Client: The target is a bacterial gamma-glutamyl-gamma-aminobutyrate hydrolase family protein.

Target sequence: MWRSELASERVRTGPLPLVGIPSYHLVLGRVSGWVTGGYALPDHYVSAVRRAGLRPVILPGHDPAPAEEVLDGLDGLLLAGGGDVDPGRYGADASEHVYGTDTERDDLEAGLVPAALALGLPTLAICRGLQVINVAFGGTLEQHLPDRLGLTHGDPVGGLSAWHPVRVEPGSRLGAAIGSTTLDRCTSHHHQGVDRLGEGLVPVAWTDDGLVEALEAPPGGPWMTAVQWHPEATAADDPAQQALFDAFAAEVSRSRTPERTPERPPERRGADARRASR

Starting minibinder: MTIYELLDKAFLESLKYETFEEAAESLLKRGKEAVKKLVKEGKKEGGLLKEYVDEMFWISVERLFTRFGNSKEVEEITAEKMEEFRKFLEEVL

Co-folded model of the target and the binder:
């Protein structure tokens, strides 16, 4: 008996796929009572990734290893939100509105994006992560959207979140993930956005004001989906937002090869009942 | 005015100074004044939360890093000013 229910229980028969997530660097003074800095990741990313059946691992910045070594053994890459990308990385001077730049994090992620693409590693990017991808493909960022768009996307400098709908391109990976051409209520908490689109990137979602809210890799390339809003913030209670993480997990599992799985005997399927004698 | 608007004004005033220490001290003093003003106006029961105010003040400090950098000395001064601000928030919120 024991194993006859495995397929219906969605039990995985090996170690969970590993998803690398570059972390925030918390400088001294950020956390009350700490006498040093630290590396951390907001809870919502961890929760959304775990709900999707993936194991998150934090990637601290300032890693001296080549990016492909950093990615070795990972099954996917997730680029989380954060402060602003250094405008020097897209050839601009910093406006007075720029905050939260992190050179170590910028360096790490700028190397990881092209390496993940070259390795065919599925990548999901959120908020700042979309901006990192756009810049990595040679694009630029508008440094303070409230000057042009008001608070329709929120404003992290003011601690303001907003909600807005998003129109989704039919046939996109994002559209397939959510099963719809619209999302009625996306949590928005950013003050920068795409200015010039990175070369070859495919925009696949927009707000009513025309701002690009999602990007995908060029056709025929690896699975890479980036969104400007915060699906992780509401994914626990909004299946459409969690669906993006679930689609990422499905792609991670599909592209994983047996050689990347730790050596261990295949369980009988249900296969697969080596555990019969318990 | 919201705490955000008051802290943004405090940040802009801090840009008048040439050193991080002077700018951070100005930001701290004006930040405390902003909180006191809102508490006096009755905004505490309207949802002025310590965590929100702490986050807004922190973001204002991060904006100073763009101008002054984030050397070890800047971090040490930051930690001192943040601790002072947090103690103040415990007293008034």

Consultant: All structures and binding outcomes here are computed predictions, not measurements.

Client: The first round mutates the binder's arginine 67 to lysine and asparagine 70 to glutamine. What happens?

Consultant: Computed binding holds about level, so the starting design stays. Position 67, in the third helix, makes no lasting contact with either side chain. In the following loop, Asn70 grazes the target's Val27, and the longer Gln70 also brushes its Thr101.

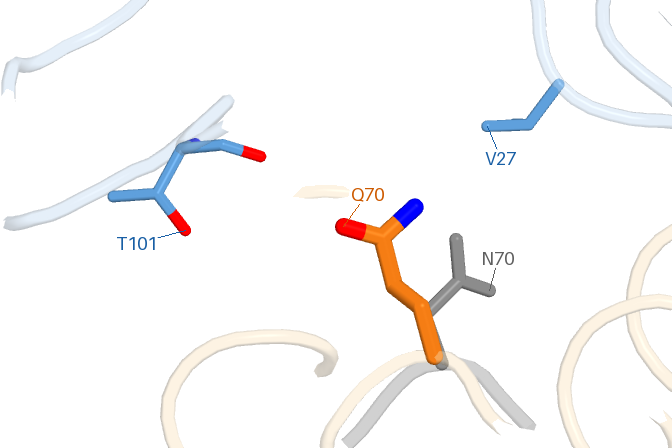
Asparagine 70 to glutamine near Val27 and Thr101, with the old side chain gray, the new one orange and target residues blue. Dashes in these pictures mark polar contacts in a single prediction; a bond that most other predictions lack is treated as absent in the text.

Client: What about threonine 66 to valine, arginine 67 to lysine and glutamate 76 to methionine?

Consultant: Computed binding goes up, and all three are kept. In the third helix, Thr66 hydrogen-bonds to the backbone of the target's Val98, whereas Val66 rests against that residue. The binder's Arg63 also gains contact with the target's Tyr99. Lys67 has no steady partner, and position 76 only skims the target's Leu28 either way. Nonpolar packing may suit this patch, but no mutation can be credited alone.

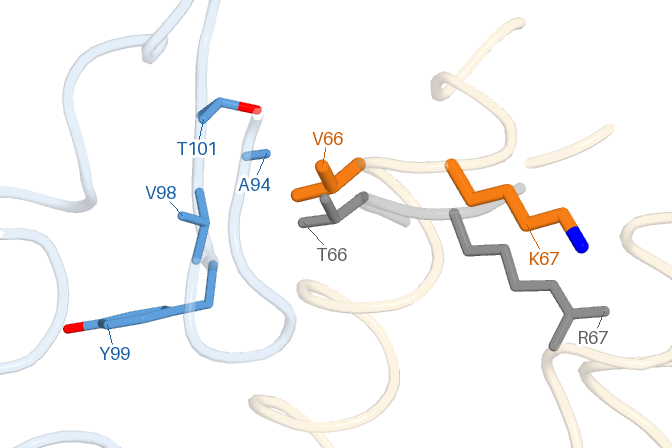
Threonine 66 to valine and arginine 67 to lysine, with the target's Ala94, Val98, Tyr99 and Thr101.

Client: And phenylalanine 65 to methionine with asparagine 70 to glutamine?

Consultant: The pair sends computed binding up and joins the best design so far. Phe65 lies against the target's Val27, which Met65 only grazes, as does either residue at 70. Meanwhile the binder's Val66 picks up the target's Tyr99. The binder may settle differently, though the mutated residues' own contacts don't explain the gain.

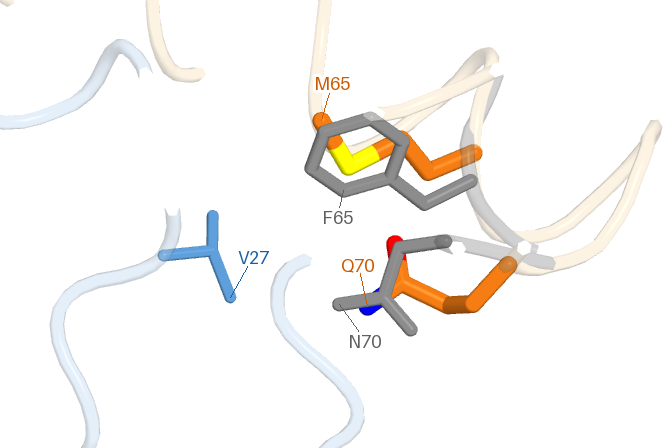
Phenylalanine 65 to methionine and asparagine 70 to glutamine, beside the target's Val27.

Client: How do tyrosine 4 to glutamate and arginine 86 to alanine fare?

Consultant: Computed binding goes down sharply, and both are discarded. No reliable placement is predicted for this variant. In the best design so far, Tyr4 on the first helix covers the target's Val157 and Gly158. Arg86, on the fourth, hydrogen-bonds to the backbone of the target's Gly29 and Arg30 and leans on Ser32. Losing either the ring or those bonds could be responsible.

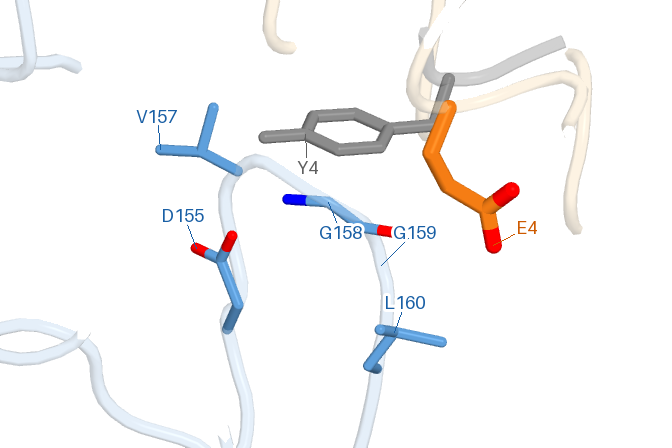
Tyrosine 4 to glutamate, with the target's Asp155, Val157, Gly158, Gly159 and Leu160.

Client: What does serine 71 to threonine do?

Consultant: It leaves computed binding essentially unchanged and isn't kept. Neither side chain at this loop position holds a contact with the target. The neighboring Gln70 gains a hydrogen bond to the backbone of the target's Thr101, with no evident benefit.

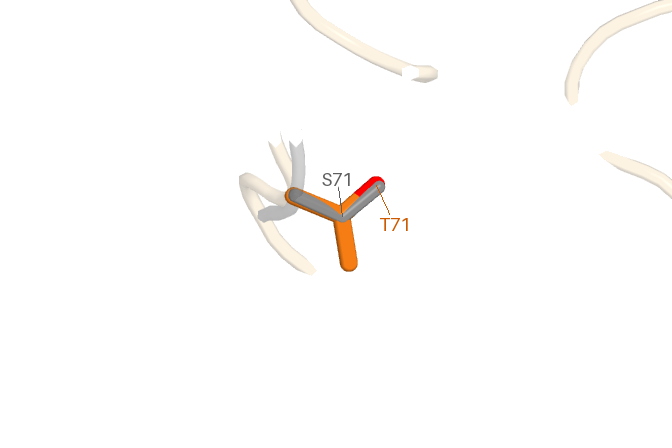
Serine 71 to threonine, with no target residue near enough to draw.

Client: Suppose we combine glutamate 55 to aspartate, methionine 56 to leucine and arginine 63 to glutamate.

Consultant: Computed binding goes far down, so none is adopted. The variant's position on the target is uncertain, leaving only the old contacts, all from the third helix, to judge by. Glu55 forms a salt bridge with the target's Arg30, and Met56 lies over Gly158 and Gly159. Arg63 hydrogen-bonds to the backbone of the target's Glu96 and rests on Tyr99 and Val157. A shorter acid at 55 might fall short, and a negative charge at 63 might repel Glu96.

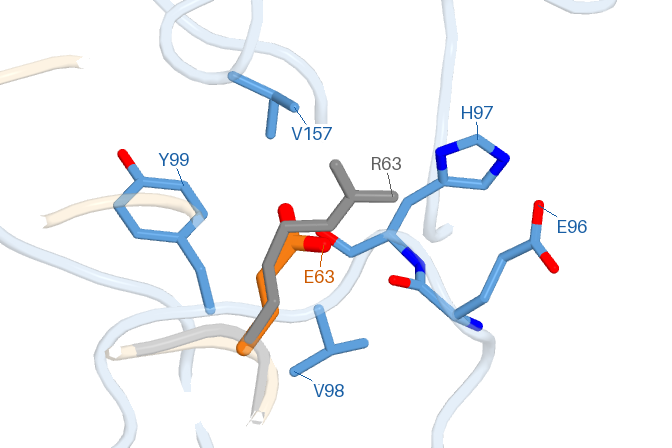
Arginine 63 to glutamate, overlaid on the earlier pose, with the target's Glu96, Tyr99 and Val157.

Client: How about leucine 12 to lysine, methionine 56 to alanine and phenylalanine 68 to tyrosine?

Consultant: Up goes computed binding, and all three carry forward. On the first helix, Leu12 scarcely reaches the target's Glu96, while Lys12 forms a salt bridge with it. Ala56 gives up methionine's contacts, and position 68 has no steady partner either way. The binder's Tyr4 trades the target's Val157 for Gly159, and its Tyr52 loses a hydrogen bond to the Gly158 backbone. The charge pair plausibly outweighs these losses, but it isn't tested alone.

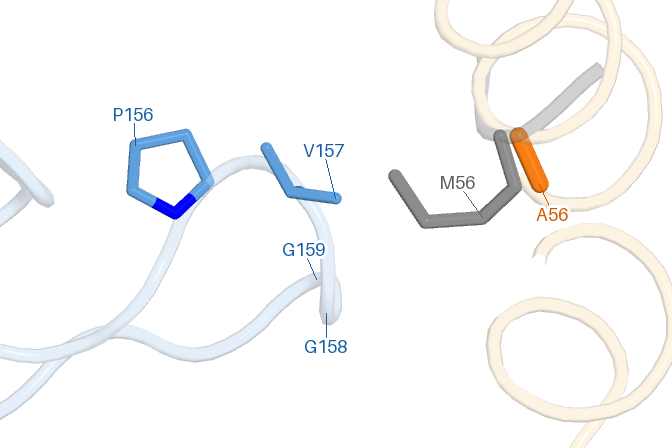
Methionine 56 to alanine, beside the target's Pro156, Val157, Gly158 and Gly159.

Client: What follows from aspartate 54 to proline, glutamate 62 to aspartate and arginine 86 to methionine?

Consultant: Computed binding goes down steeply, and the set is dropped. Pro54 loses a faint contact with the target's Arg30, and proline may also distort the third helix. Glu62 packs against the target's Tyr99 and Gly100, whereas Asp62 hydrogen-bonds to the Gly100 backbone. Met86 cannot donate arginine's hydrogen bonds and loses its hold on the target, while the binder's Trp58 slips off Gly29. The blame can't be divided.

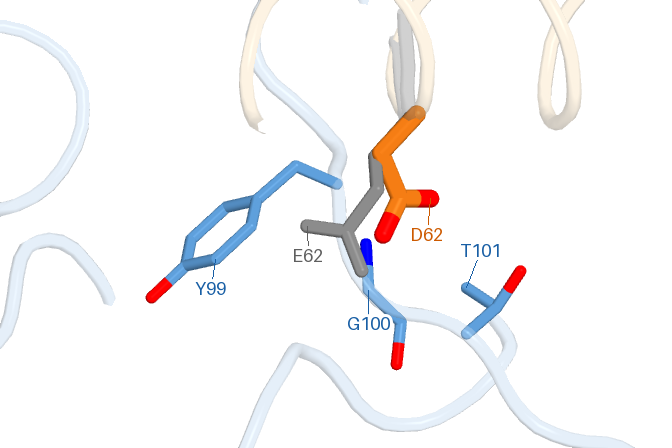
Glutamate 62 to aspartate, with the target's Tyr99, Gly100 and Thr101.

Client: And arginine 63 to lysine by itself?

Consultant: Computed binding goes down, so arginine stays. Lys63 still lies against the target's Tyr99, but loses Val157 and the hydrogen bond to the Glu96 backbone. Positive charge alone seems insufficient. Arginine's longer reach and flat guanidinium group probably let it span both parts of the site.

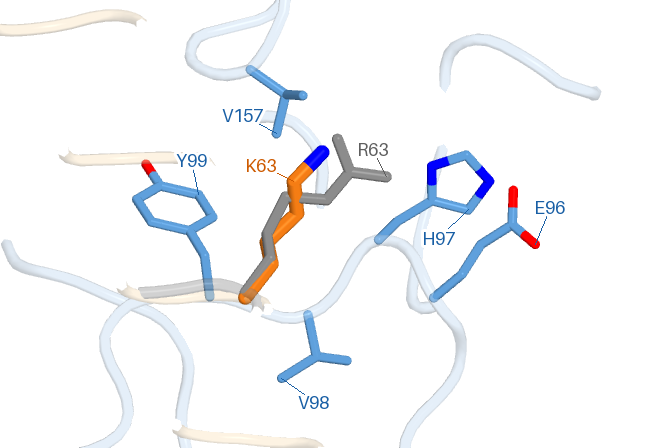
Arginine 63 to lysine, with the target's Glu96, Tyr99 and Val157.

Client: What if we take glutamine 70 to asparagine, its starting residue?

Consultant: Computed binding hardly moves, and Gln70 remains. Its light touch on the target's Thr101 disappears with the shorter amide, apparently at no cost. That suggests Met65 matters more in their earlier joint gain.

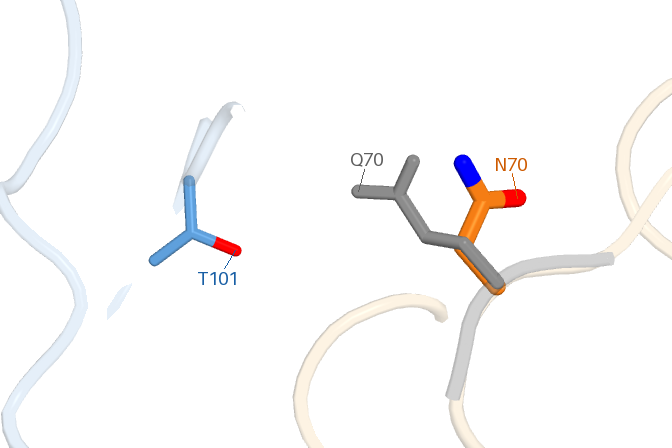
Glutamine 70 to asparagine, near the target's Thr101.

Client: Where do tryptophan 58 to leucine and glutamate 75 to tyrosine lead?

Consultant: They take computed binding down a long way, and neither is retained. From the third helix, Trp58 spreads across the target's Val27, Gly29 and Arg30, while Leu58 keeps only Arg30. On the fourth helix, Glu75 skims the target's Val27 and Leu28, and Tyr75 sits against Val27. The binder's Gln70 gains a hydrogen bond to Thr101, but Val66 loses that residue and Arg86 loses Ser32. Removing the broad ring is a likely cause, though Tyr75 may contribute.

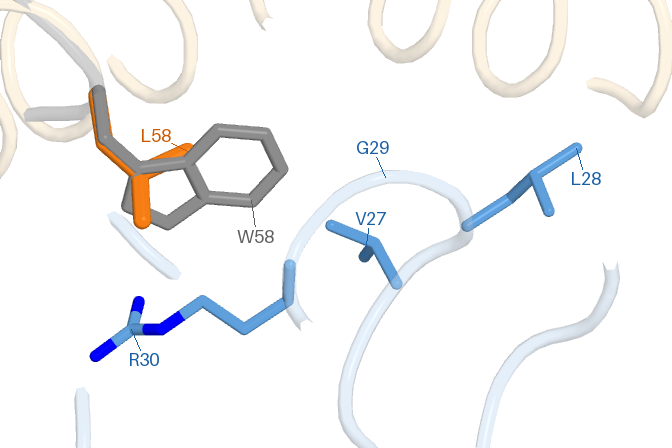
Tryptophan 58 to leucine, against the target's Val27, Leu28, Gly29 and Arg30.

Client: What of tyrosine 4 to glutamine, tryptophan 58 to tyrosine and arginine 86 to glutamine?

Consultant: Computed binding goes down heavily, so the best design so far stands. Gln4 touches the target's Gly158 and hydrogen-bonds to its backbone, but loses Gly159. Tyr58 keeps Val27 and Arg30 while missing Gly29, and Gln86 makes no lasting contact. Elsewhere the binder's Ile59 gains Val157 and its Phe11 loses Glu96. The smaller side chains may simply cover too little of the target.

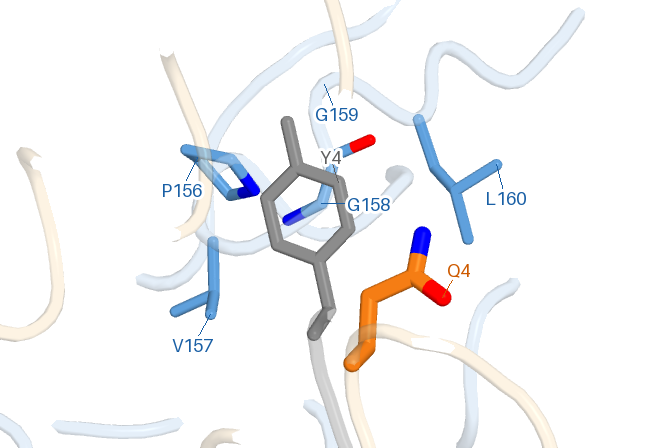
Tyrosine 4 to glutamine, with the target's stretch from Pro156 to Leu160.

Client: How does arginine 63 to asparagine compare?

Consultant: Computed binding goes down drastically, and the mutation is rejected. The prediction finds no dependable binding arrangement. Short, neutral asparagine probably cannot link the target's Glu96, Tyr99 and Val157 as Arg63 does. Lysine, which keeps the charge and much of the length, costs less.

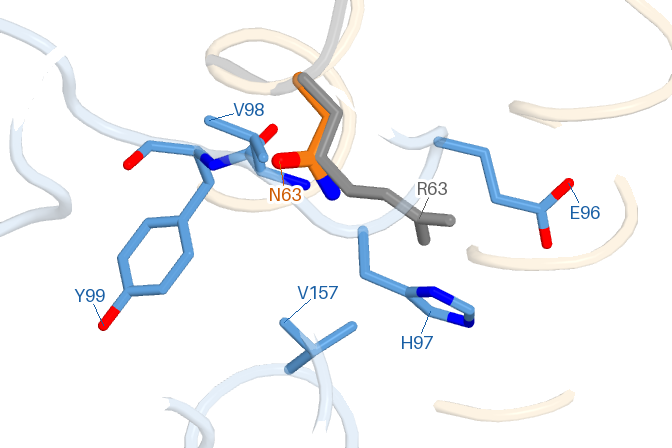
Arginine 63 to asparagine, overlaid on the earlier pose, with the target's Glu96, Tyr99 and Val157.

Client: Take tyrosine 4 to asparagine, arginine 63 to valine and arginine 86 to tryptophan together.

Consultant: This round drives computed binding far down, and nothing carries over. Where the variant would sit is unclear. It gives up Tyr4's ring over the target's Gly158 and Gly159, along with both arginines' hydrogen bonds to the target backbone. Given the single mutations at 63, valine there could be enough to account for the loss.

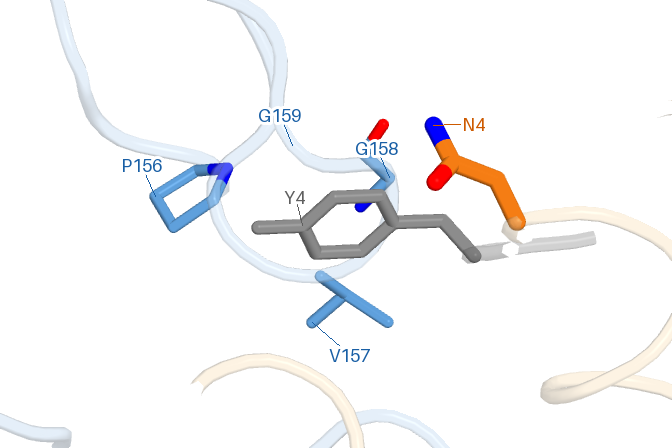
Tyrosine 4 to asparagine, overlaid on the earlier pose, with the target's Pro156 to Gly159.

Client: And arginine 86 to tryptophan alone?

Consultant: Computed binding goes down by a wide margin, so Arg86 stays. Trp86 keeps none of its contacts with the target's Gly29, Arg30 and Ser32. The binder's Trp58 also loses Gly29 and Phe11 loses Glu96, although Ile59 gains Val157. Arginine's backbone hydrogen bonds appear worth having despite the like charge of nearby Arg30, and bulk doesn't replace them.

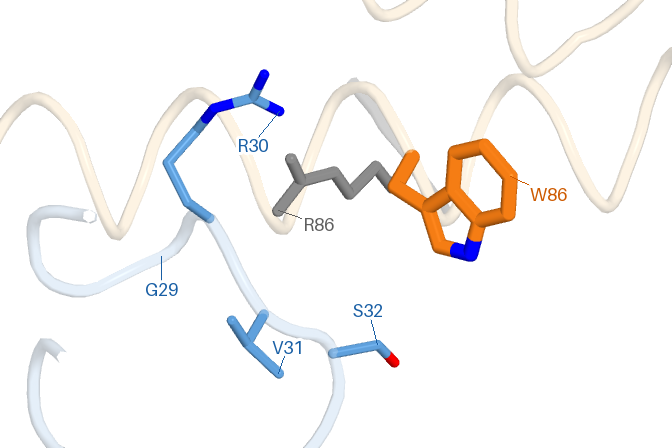
Arginine 86 to tryptophan, with the target's Gly29, Arg30, Val31 and Ser32.

Client: What comes of isoleucine 59 to methionine?

Consultant: Computed binding goes up, and the mutation is kept. From the third helix, Ile59 contacts the target's Tyr99. Met59 preserves that contact and extends to Pro156 and Val157 in a target helix. Its longer, flexible chain probably fills nonpolar space that branched isoleucine leaves open.

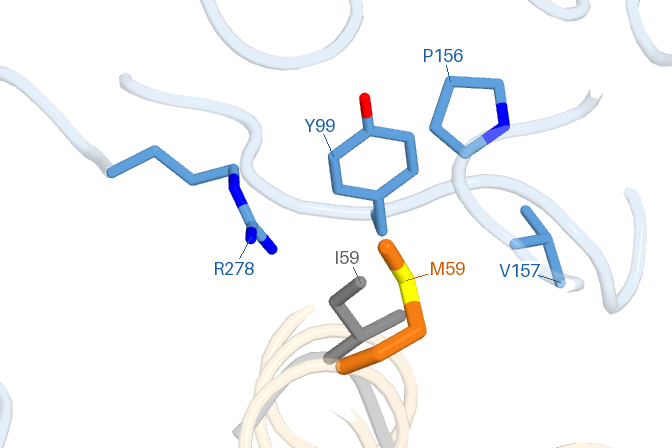
Isoleucine 59 to methionine, with the target's Tyr99, Pro156, Val157 and Arg278.

Client: Which design is best overall?

Consultant: The one with Met59, whose computed binding is far above the start, with a confidently predicted interface. It also carries Lys12, Ala56, Met65, Val66, Lys67, Tyr68, Gln70 and Met76.

Final sequence: MTIYELLDKAFKESLKYETFEEAAESLLKRGKEAVKKLVKEGKKEGGLLKEYVDEAFWMSVERLMVKYGQSKEVEMITAEKMEEFRKFLEEVL

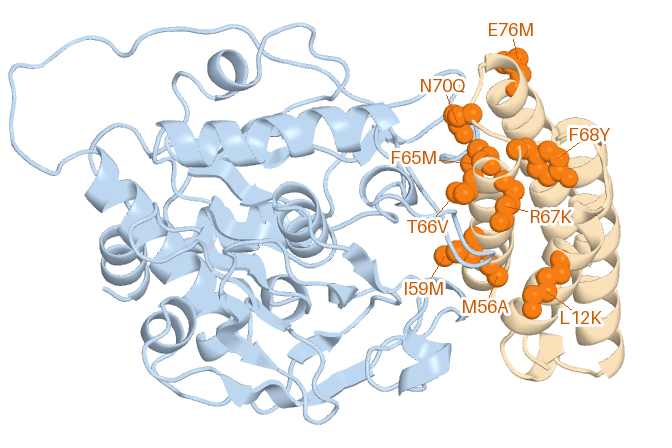
The final complex, with the target pale blue, the binder pale orange and side chains that differ from the start as orange spheres.

Client: So what does this target want from a binder?

Consultant: Single mutations give the clearest evidence. The predictions favor arginines at binder positions 63 and 86, donating hydrogen bonds to the backbones of target loops, and a long nonpolar methionine at 59 spanning the target's Tyr99, Pro156 and Val157.

With less certainty, they favor broad rings over the target's glycines: Trp58 across Val27, Gly29 and Arg30, and Tyr4 over Gly158 and Gly159. They also favor opposite charges, with the binder's Lys12 facing Glu96 and its Glu55 facing Arg30. Val66 supplies compact packing on the target's Val98, Tyr99 and Thr101, supported by Glu62 against Tyr99 and Gly100. In the final model, Lys67 also hydrogen-bonds to the target's Ala94 backbone, and Ala79 rests on Leu28.

The conservative swaps at loop positions 70 and 71 make little predicted difference. The predictions argue against replacing either key arginine, even with lysine at 63, and more tentatively against shrinking the rings at 4 and 58.